A nanobody against a Heimdallarchaeum MoaD/ThiS family protein

The starting design was a 112-residue nanobody whose three binding loops, CDR1, CDR2 and CDR3, lay against strands and loops of a MoaD/ThiS family protein from Heimdallarchaeum. All structures and changes in binding described here came from computation, not from experiment.

Target sequence: MNIKEYAALQILFHPSIPISQKKMEKRVKKGLTIGQALIETLKENEEAFNYLVKNEKIRPGFLILNNKIELKTTGKLESKIEGDLTIRIIPISHGG

Starting nanobody: EVQLVESGGGLVQAGGSLRLSCVASGIDDSLLLLAWYRQPPGNERDWVATILLSGALYADSVKGRFTVSRDNAKNTLYLQMNSLEPEDTATYYCWDDFDEIWGQGTLVTVSS

The two are predicted to dock like this:
């Protein structure tokens, strides 16, 4: 594996998400969009995939954060992966 | 360096109220992912609530009784605890998810 061609993607799930594995890690090819890499990584955990993904996209009702930046509403899920990143998935409040 | 200091714990009778504070220092940005956890005696730490930029998330066991809020000018996260039950007895910790830092904890004891 050529380390320069890949980056580490870490996914952290908020405790309120009913998934037993709270963290996922995968080396993903640079040049994928963040959205593509998320879906590919989530496919490796059936529980996470079923809860979070529909029609090859993250379901509405979740924030997707990288360094306190929400990637869905800023259009940054289409940005290409150029280095290691940590993504936090958090439910949107619906009646707190 | 980020530091979190909790305060406001104490002894209270069932049905009572307490307000906990978590003063954060060394944080550059908003209090987006500060959270409260609690550790009941002899048990593991359980998530209680998370403050978001808009709104908050709560564990089912505390919904409707507990409210998180923040004062960004004071870098302080609050936990208002109402209708306290003996099962709420625990050491309460502030957690900064981005920096992965715990506070020292503040003990809440709810007597029946």
């Amino acid at each position: 594996m050529n380390i320069k061609e890949y980056a580490a993607l870490q996914i952290l799930f908020h405790p309120s998400i009913p998934i037993s594995q709270k963290k996922m890690e995968k080396r993903v090819k640079k040049g994928l969009t963040i959205g593509q890499a998320l879906i590919e990584t989530l496919k490796e955990n059936e529980e996470a995939f079923n809860y979070l993904v529909k029609n090859e996209k993250i379901r509405p009702g979740f924030l997707i954060l990288n360094n306190k930046i929400e990637l869905k509403t800023t259009g940054k899920l289409e940005s290409k992966i150029e280095g290691d990143l940590t993504i936090r998935i958090i439910p949107i409040s619906h009646g707190g | 360096e980020v530091q979190l200091v909790e305060s406001g714990g104490g002894l209270v009778q069932a049905g009572g109220s307490l307000r906990l504070s978590c003063v954060a220092s060394g944080i550059d940005d908003s209090l987006l992912l500060l959270a409260w956890y609690r550790q009941p005696p002899g048990n593991e730490r359980d998530w209680v609530a998370t403050i978001l930029l808009s709104g908050a998330l709560y564990a089912d066991s505390v919904k409707g009784r507990f409210t998180v809020s923040r004062d960004n000018a004071k870098n302080t996260l609050y936990l208002q605890m109402n209708s306290l039950e003996p099962e709420d007895t625990a050491t309460y910790y502030c957690w900064d998810d981005f920096d992965e830092i715990w506070g020292q904890g503040t003990l809440v004891t709810v007597s029946s």

Residues are numbered sequentially along each chain, not by an antibody scheme. The binder's CDR1 met the target's Lys68 and Ile90, its CDR2 met His14, Pro91 and Ser93, and its CDR3 met Lys68 and Arg88. From the framework, Trp47 rested on the target's His14, Pro15 and Ser16. This design was the first running best. Each candidate was made by editing the running best and was compared with it.

The first candidate changed Asp29 to Leu, Leu32 to Ala and Phe98 to Ser. Asp29 had formed a salt bridge with the target's Lys68, Leu32 had grazed Leu65, and Phe98 had packed against Lys68 and Arg88. The candidate ranked far lower and had no reliable pose. Losing a charge pair and nonpolar surface together probably left too little to hold Lys68.

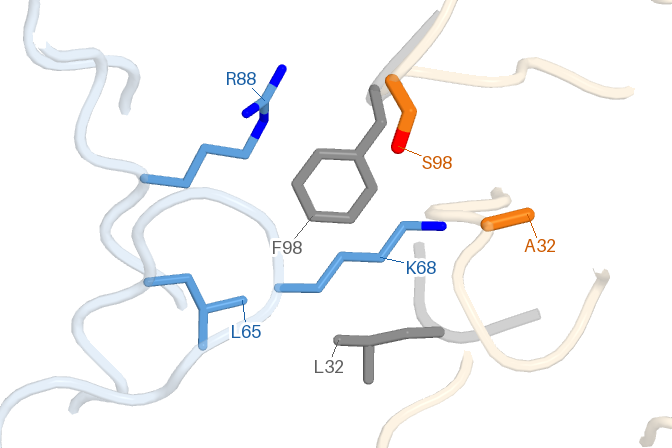
Phe98 to Ser and Leu32 to Ala on the earlier pose, with old side chains gray, new ones orange and the target's Leu65, Lys68 and Arg88 blue. Each close-up shows one of several predicted models, with close polar atoms joined by dashes; only those that persist from model to model count as bonds in the text.

In CDR2, Ala56 to Gln, Leu57 to Phe and Tyr58 to Ala came together. Ala56 had made a backbone hydrogen bond to the target's Ser93, Leu57 had lain against His14, Pro91 and Ser93, and Tyr58 had no lasting contact. Binding was predicted to be much worse, with no dependable placement. Larger side chains may have crowded this stretch.

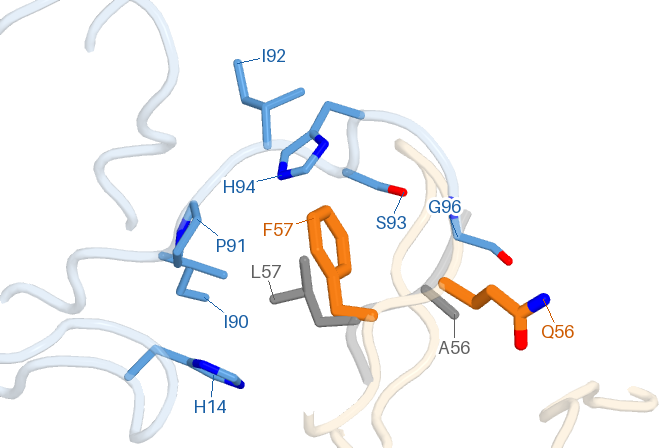
Leu57 to Phe and Ala56 to Gln on the earlier pose, near the target's His14, Pro91 and Ser93.

Another candidate paired Leu52 to Asp with Phe98 to Trp. Leu52 had brushed the target's Ile90, Pro91 and Ser93, while Phe98 had rested on Lys68 and Arg88. The pair was predicted to be very harmful, and the pose became uncertain. A carboxylate beside a nonpolar surface or the bulkier ring could have been responsible.

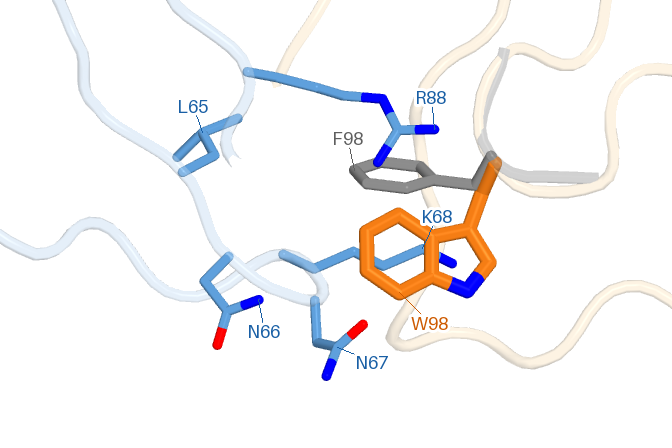
Phe98 to Trp on the earlier pose, near the target's Asn67, Lys68 and Arg88.

Next came Leu32 to Phe, Leu53 to Lys and Gly55 to Val. Of the old residues, only Leu32 had reached the target, lightly, at Leu65. This candidate was predicted to bind better and became the running best. Phe32 packed against the target's Lys68, Val55 just reached Ile92, and Lys53 made no regular contact. A ring can cover the hydrocarbon part of a lysine, which may have helped, although no edit was tested alone.

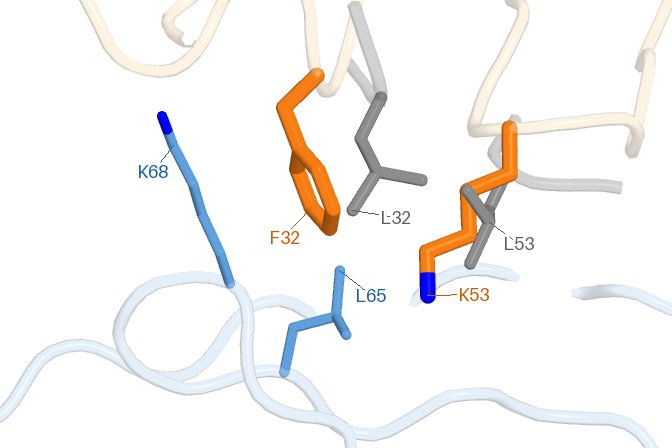
Leu32 to Phe and Leu53 to Lys, with the target's Leu65 and Lys68.

CDR3 then received Asp97 to Glu, Phe98 to Met and Glu100 to Lys. Asp97 had paired with the target's Arg88, Phe98 had by now packed on Asn67, Lys68 and Arg88, and Glu100 had stood clear. The edits were predicted to be harmless but brought no gain, and were not kept. Glu97 retained the salt bridge and added packing on Arg88, whereas Met98 gave up Lys68 and Lys100 put a positive charge near Arg88. These effects may have cancelled.

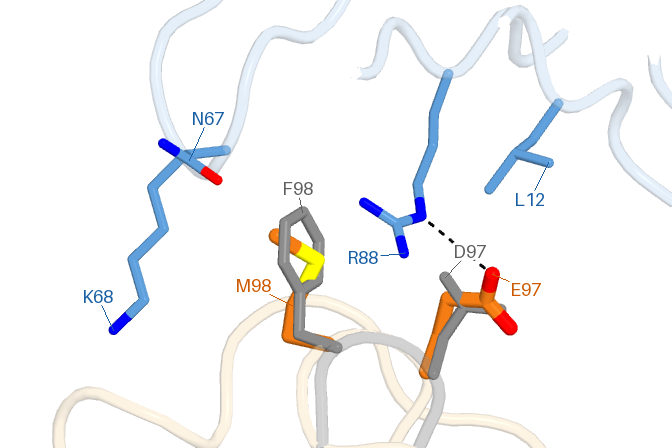
Phe98 to Met and Asp97 to Glu, with the target's Asn67, Lys68 and Arg88.

Leu33 to Tyr was tried with Phe98 to Met. Leu33 had touched only the target's Ile90, and Phe98 had spanned Asn67, Lys68 and Arg88. The candidate ranked about level with the running best, which stayed in place. Tyr33 reached His14 and Arg88 as well as Ile90, but Met98 again lacked the Lys68 contact, perhaps offsetting the wider coverage.

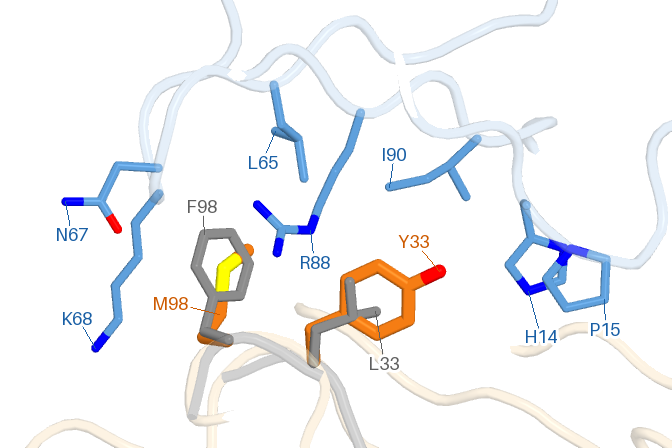
Phe98 to Met and Leu33 to Tyr, with the target's His14, Lys68, Arg88 and Ile90.

Asp29 to Asn and Thr50 to Gly altered two polar contacts. Asp29 had by this stage made a backbone hydrogen bond with the target's Lys68, and Thr50 had both packed and hydrogen-bonded to His14. The candidate was predicted to bind much more weakly, and no trustworthy pose emerged. Glycine offers His14 neither a hydroxyl nor a methyl group, a plausible cause alongside the lost charge at position 29.

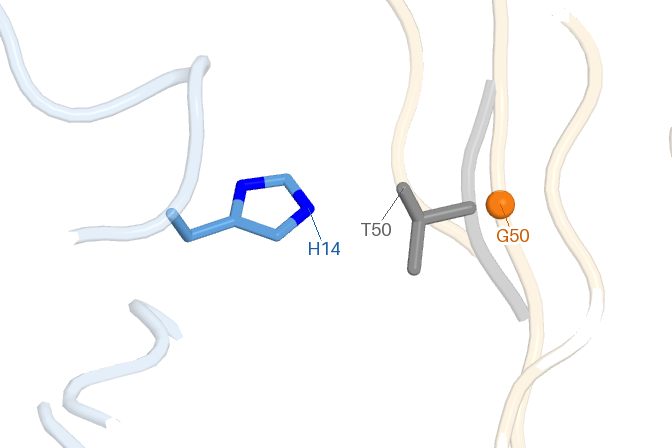
Thr50 to Gly on the earlier pose, beside the target's His14.

Asp29 to Asn returned with Phe32 to Trp and Leu57 to Tyr. Asp29 and Phe32 had both engaged the target's Lys68, and Leu57 had packed on His14 and Pro91. This combination ranked lower. Tyr57 added packing on Ile90 and a hydrogen bond to the backbone of Pro91, but neither Asn29 nor Trp32 held a lasting contact. The loss at Lys68 apparently outweighed the additions.

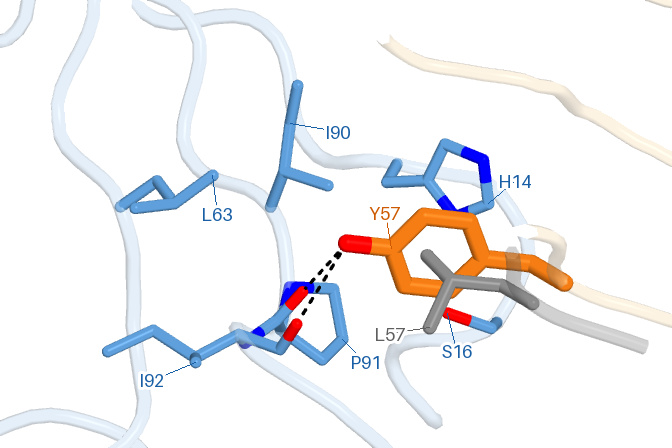
Leu57 to Tyr, with the target's His14, Ile90 and Pro91.

The following candidate carried Phe32 to Gly, Thr50 to Phe and Leu57 to Phe. Phe32 had covered the target's Lys68, while Thr50 and Leu57 had shared His14. Predicted binding was far worse, and the nanobody could not be placed with confidence. The new rings may have crowded His14 while removing its hydrogen-bond partner, and glycine had no side chain to offer Lys68.

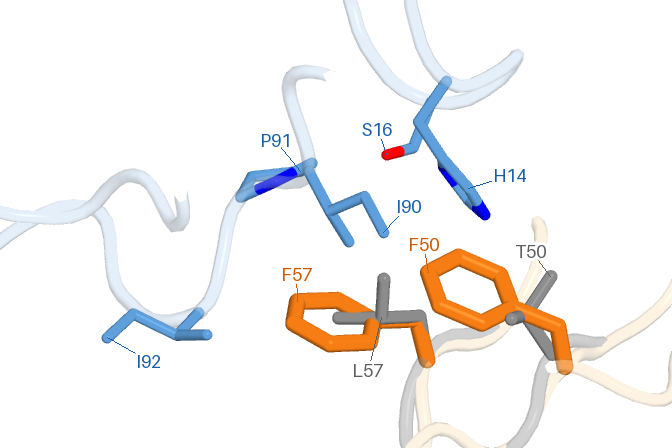
Leu57 to Phe and Thr50 to Phe on the earlier pose, near the target's His14, Ile90 and Pro91.

Leu52 to Val, Leu57 to Asp and Phe98 to Tyr were then combined. Leu52 had skimmed the target's Leu63, Leu65 and Ile90, Leu57 had met His14 and Pro91, and Phe98 had met Asn67, Lys68 and Arg88. The set was predicted to be strongly harmful and gave no settled pose. Asp57 was a likely contributor, since burying a charge against proline is costly.

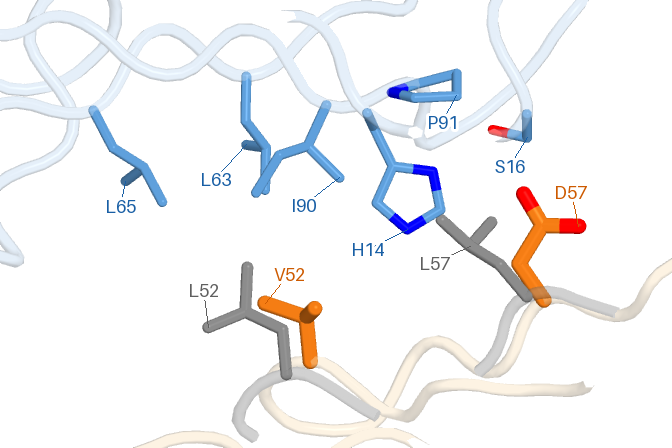
Leu57 to Asp and Leu52 to Val on the earlier pose, near the target's His14, Leu63, Leu65 and Pro91.

Ser30 to Arg accompanied Phe32 to Pro and Asp97 to Tyr. Ser30 had grazed the target's Lys68, Phe32 had packed on it, and Asp97 had formed the salt bridge with Arg88. The candidate ranked far below the running best, without a credible pose. It removed an acid and added a base opposite a positive surface, and proline may also have distorted CDR1.

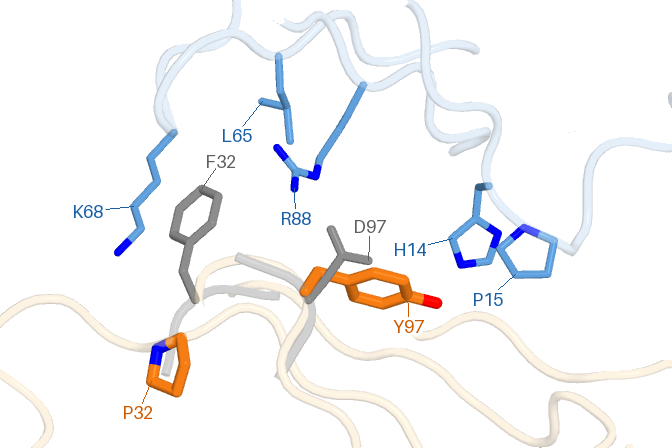
Asp97 to Tyr and Phe32 to Pro on the earlier pose, near the target's Lys68 and Arg88.

Leu33 to Tyr, Asp97 to Glu and Glu100 to Lys were next brought together. Leu33 had touched the target's Ile90, Asp97 had paired with Arg88, and Glu100 had no regular partner. The candidate was predicted to bind more tightly and became the running best. Tyr33 covered His14, Arg88 and Ile90, and Glu97 both packed and paired with Arg88, although Lys100 brought a like charge close. Elsewhere, the binder's Leu52 settled on Leu65, and Ala56 regained its backbone hydrogen bond to Ser93. Each edit had appeared earlier without a gain, so the benefit may have come from engaging Arg88 with Tyr33 and Glu97 at once.

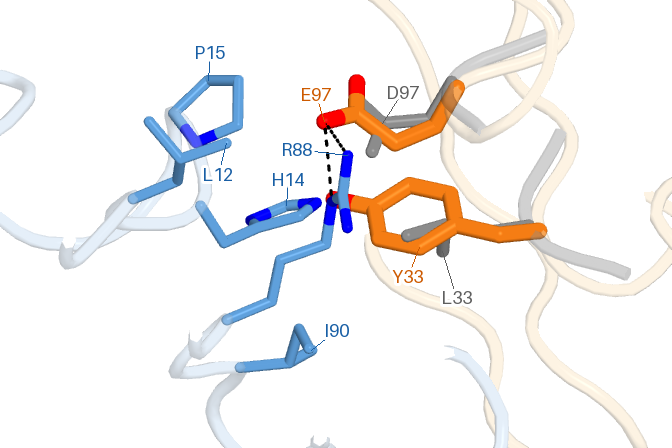
Leu33 to Tyr and Asp97 to Glu, with the target's His14, Arg88 and Ile90.

Asp28 to Glu was paired with Leu52 to Trp. Asp28 had stayed off the target, and Leu52 had packed on its Leu65 and Ile90. The result ranked much lower. Glu28 remained unengaged, while Trp52 touched Leu63, Leu65 and Glu70 but not Ile90. The large ring may have fitted this patch poorly, and a regained salt bridge between the binder's Asp29 and Lys68 did not compensate.

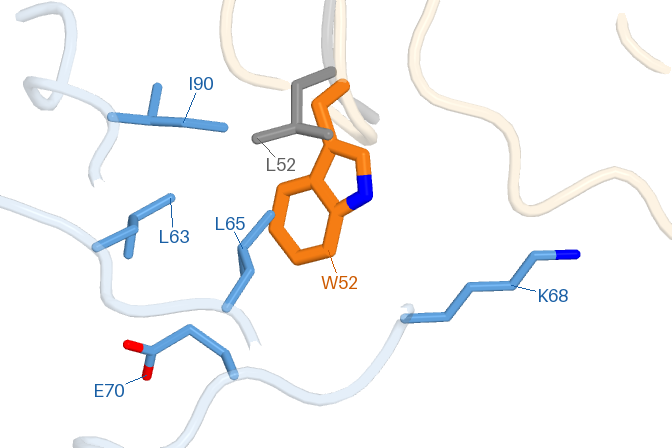
Leu52 to Trp, with the target's Leu63, Leu65, Glu70 and Ile90.

A further candidate changed Asp29 to Gly, Tyr33 to Leu and Leu52 to Val. Asp29 had lightly touched the target's Lys68, Tyr33 had spanned His14, Arg88 and Ile90, and Leu52 had met Leu65 and Ile90. It was predicted to bind far worse. Gly29 had no lasting contact, Leu33 kept only Ile90, and Val52 packed on Leu63. The binder's Ala56 and Leu57 also let go of Ser93, suggesting that shrinking several side chains loosened the interface more widely.

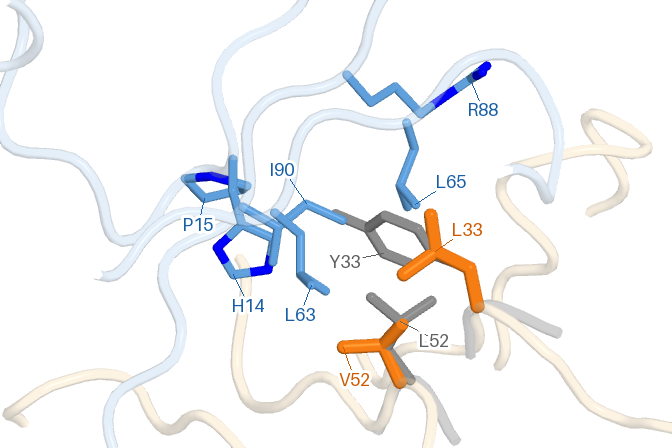
Tyr33 to Leu and Leu52 to Val, with the target's His14, Leu63, Leu65, Arg88 and Ile90.

Tyr33 to Leu appeared again, with Phe32 to Gln and Phe98 to Tyr. Tyr33 had covered the target's His14, Arg88 and Ile90, Phe32 had covered Lys68, and Phe98 had met Asn67, Lys68 and Arg88. Together the edits were predicted to be very harmful. Tyr98 kept that packing and hydrogen-bonded to the backbone of Asn67, and the binder's Leu31 reached Lys68. However, Gln32 disengaged, Leu33 held only Ile90, and Leu52 left Leu65. Losing both CDR1 rings probably dominated.

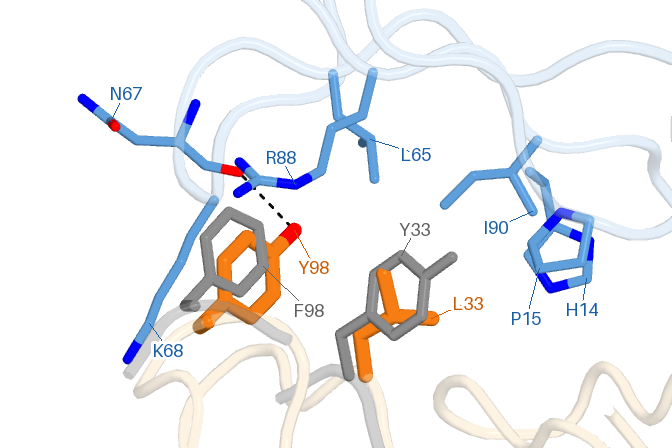
Phe98 to Tyr and Tyr33 to Leu, with the target's His14, Asn67, Lys68, Arg88 and Ile90.

Leu52 to Val was then joined with Phe98 to Met. Leu52 had rested on the target's Leu65 and Ile90, and Phe98 on Asn67, Lys68 and Arg88. This candidate ranked higher and became the running best. Val52 only brushed Leu63, Leu65 and Ile90, and Met98 kept Asn67 and Arg88, but the binder's Phe32 now packed on Leu65 and its Val55 on Leu63. The slimmer side chains may have let their neighbors settle closer. Neither edit had come with a gain in earlier combinations, so any benefit seemed to depend on context.

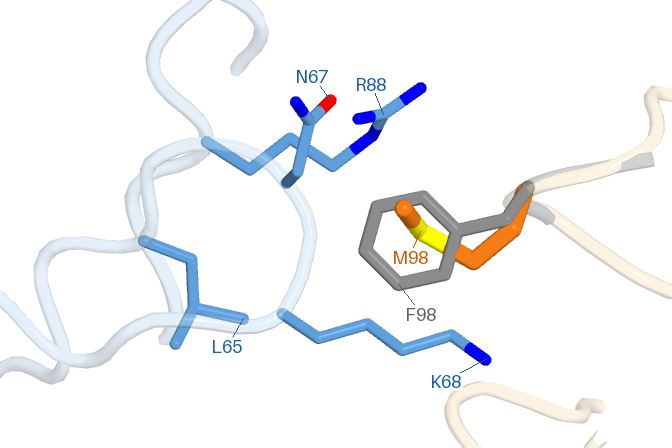
Phe98 to Met, with the target's Leu65, Asn67, Lys68 and Arg88.

Ser30 to Asp and Asp99 to Arg followed. Ser30 had grazed the target's Lys68, and Asp99 had no regular contact. Predicted binding was essentially unchanged, and the edits were not kept. Asp30 also only grazed Lys68 and Arg99 found no partner, so both probably lay too far out to matter.

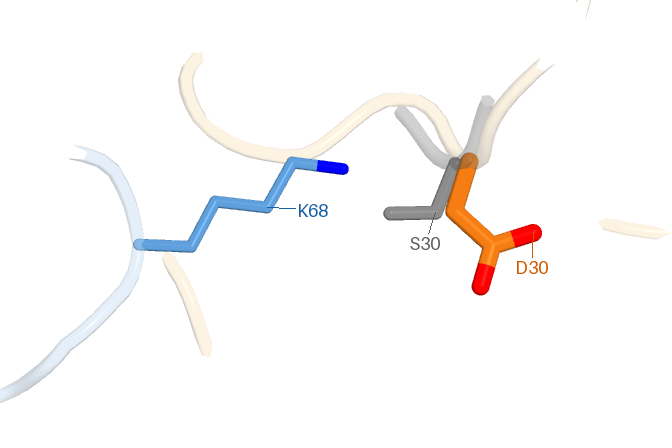
Ser30 to Asp, beside the target's Lys68.

Within CDR2, Thr50 to Ser, Lys53 to Asn and Leu57 to Ala were made together. Thr50 and Leu57 had packed on the target's His14, with Thr50 also hydrogen-bonding to it and Leu57 reaching Pro91, while Lys53 had skimmed Glu70. The candidate was predicted to bind far more weakly and lacked a reliable pose. Serine retained a hydroxyl, so the missing nonpolar bulk around His14 was a likely cause.

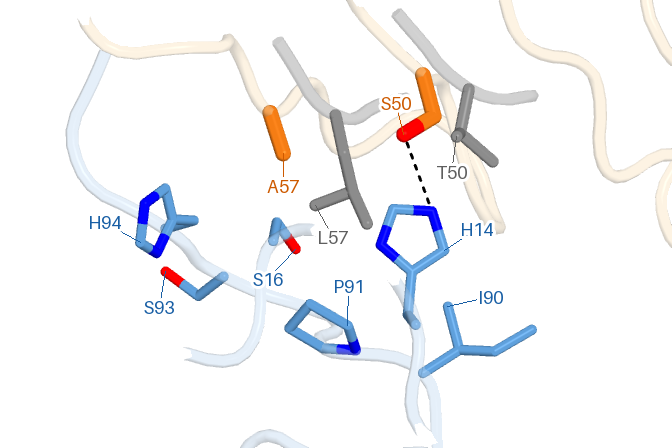
Leu57 to Ala and Thr50 to Ser on the earlier pose, near the target's His14 and Pro91.

Asp28 to Thr was tried with Ser30 to Asp. Asp28 had made no lasting contact, and Ser30 had brushed the target's Lys68. The pair ranked about the same as the running best and was not adopted. Thr28 stayed clear and Asp30 remained marginal, consistent with peripheral positions. The binder's Val55 lost its packing on Leu63 without an evident cost.

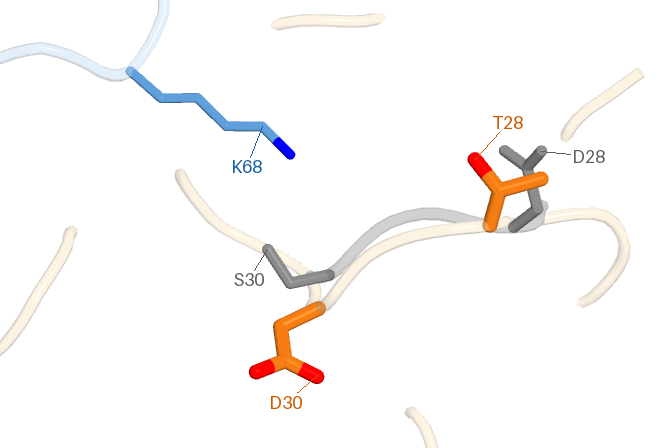
Ser30 to Asp and Asp28 to Thr, with the target's Lys68.

The best design overall was therefore the candidate that added Val52 and Met98, carrying forward Phe32, Tyr33, Lys53, Val55, Glu97 and Lys100. It ranked far higher than the start, and its interface was predicted with confidence.

Final nanobody: EVQLVESGGGLVQAGGSLRLSCVASGIDDSLFYLAWYRQPPGNERDWVATIVKSVALYADSVKGRFTVSRDNAKNTLYLQMNSLEPEDTATYYCWDEMDKIWGQGTLVTVSS

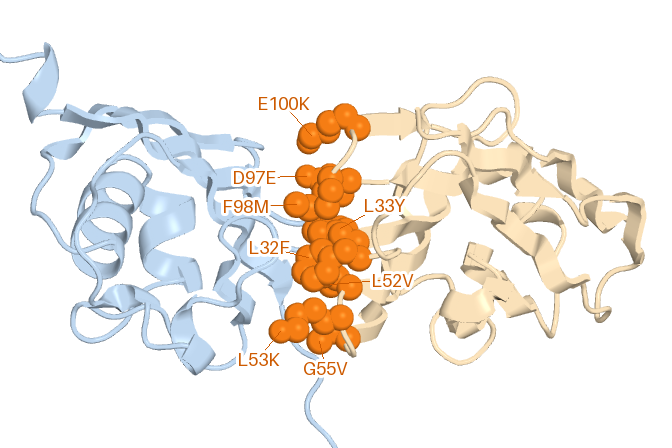
The final complex, with the target pale blue, the binder pale orange and side chains that differ from the start as orange spheres.

For this target, the predictions favored acids backed by packing at its Lys68 and Arg88. The binder's Asp29 and Phe32 served Lys68, while Glu97, Tyr33 and Met98 served Arg88, with Tyr33 also spanning His14 and Ile90. Position 98 accepted Phe or Met. Around the target's His14, the predictions favored the small hydrogen-bonding Thr50 and the aliphatic Leu57, beside the unedited Trp47. Modest nonpolar side chains at binder positions 52 and 55 suited the patch around the target's Leu63, Leu65, Ile90 and Ile92, and the backbone of Ala56 held Ser93.

The predictions disfavored removing the acid at binder position 29 or 97, giving up Phe32 or Tyr33, replacing Thr50 or Leu57, and placing an acid or a large ring at 52. Positions 28, 30 and 99 accepted some changes with little effect. Because edits always came in groups, these preferences were better supported as a pattern than residue by residue.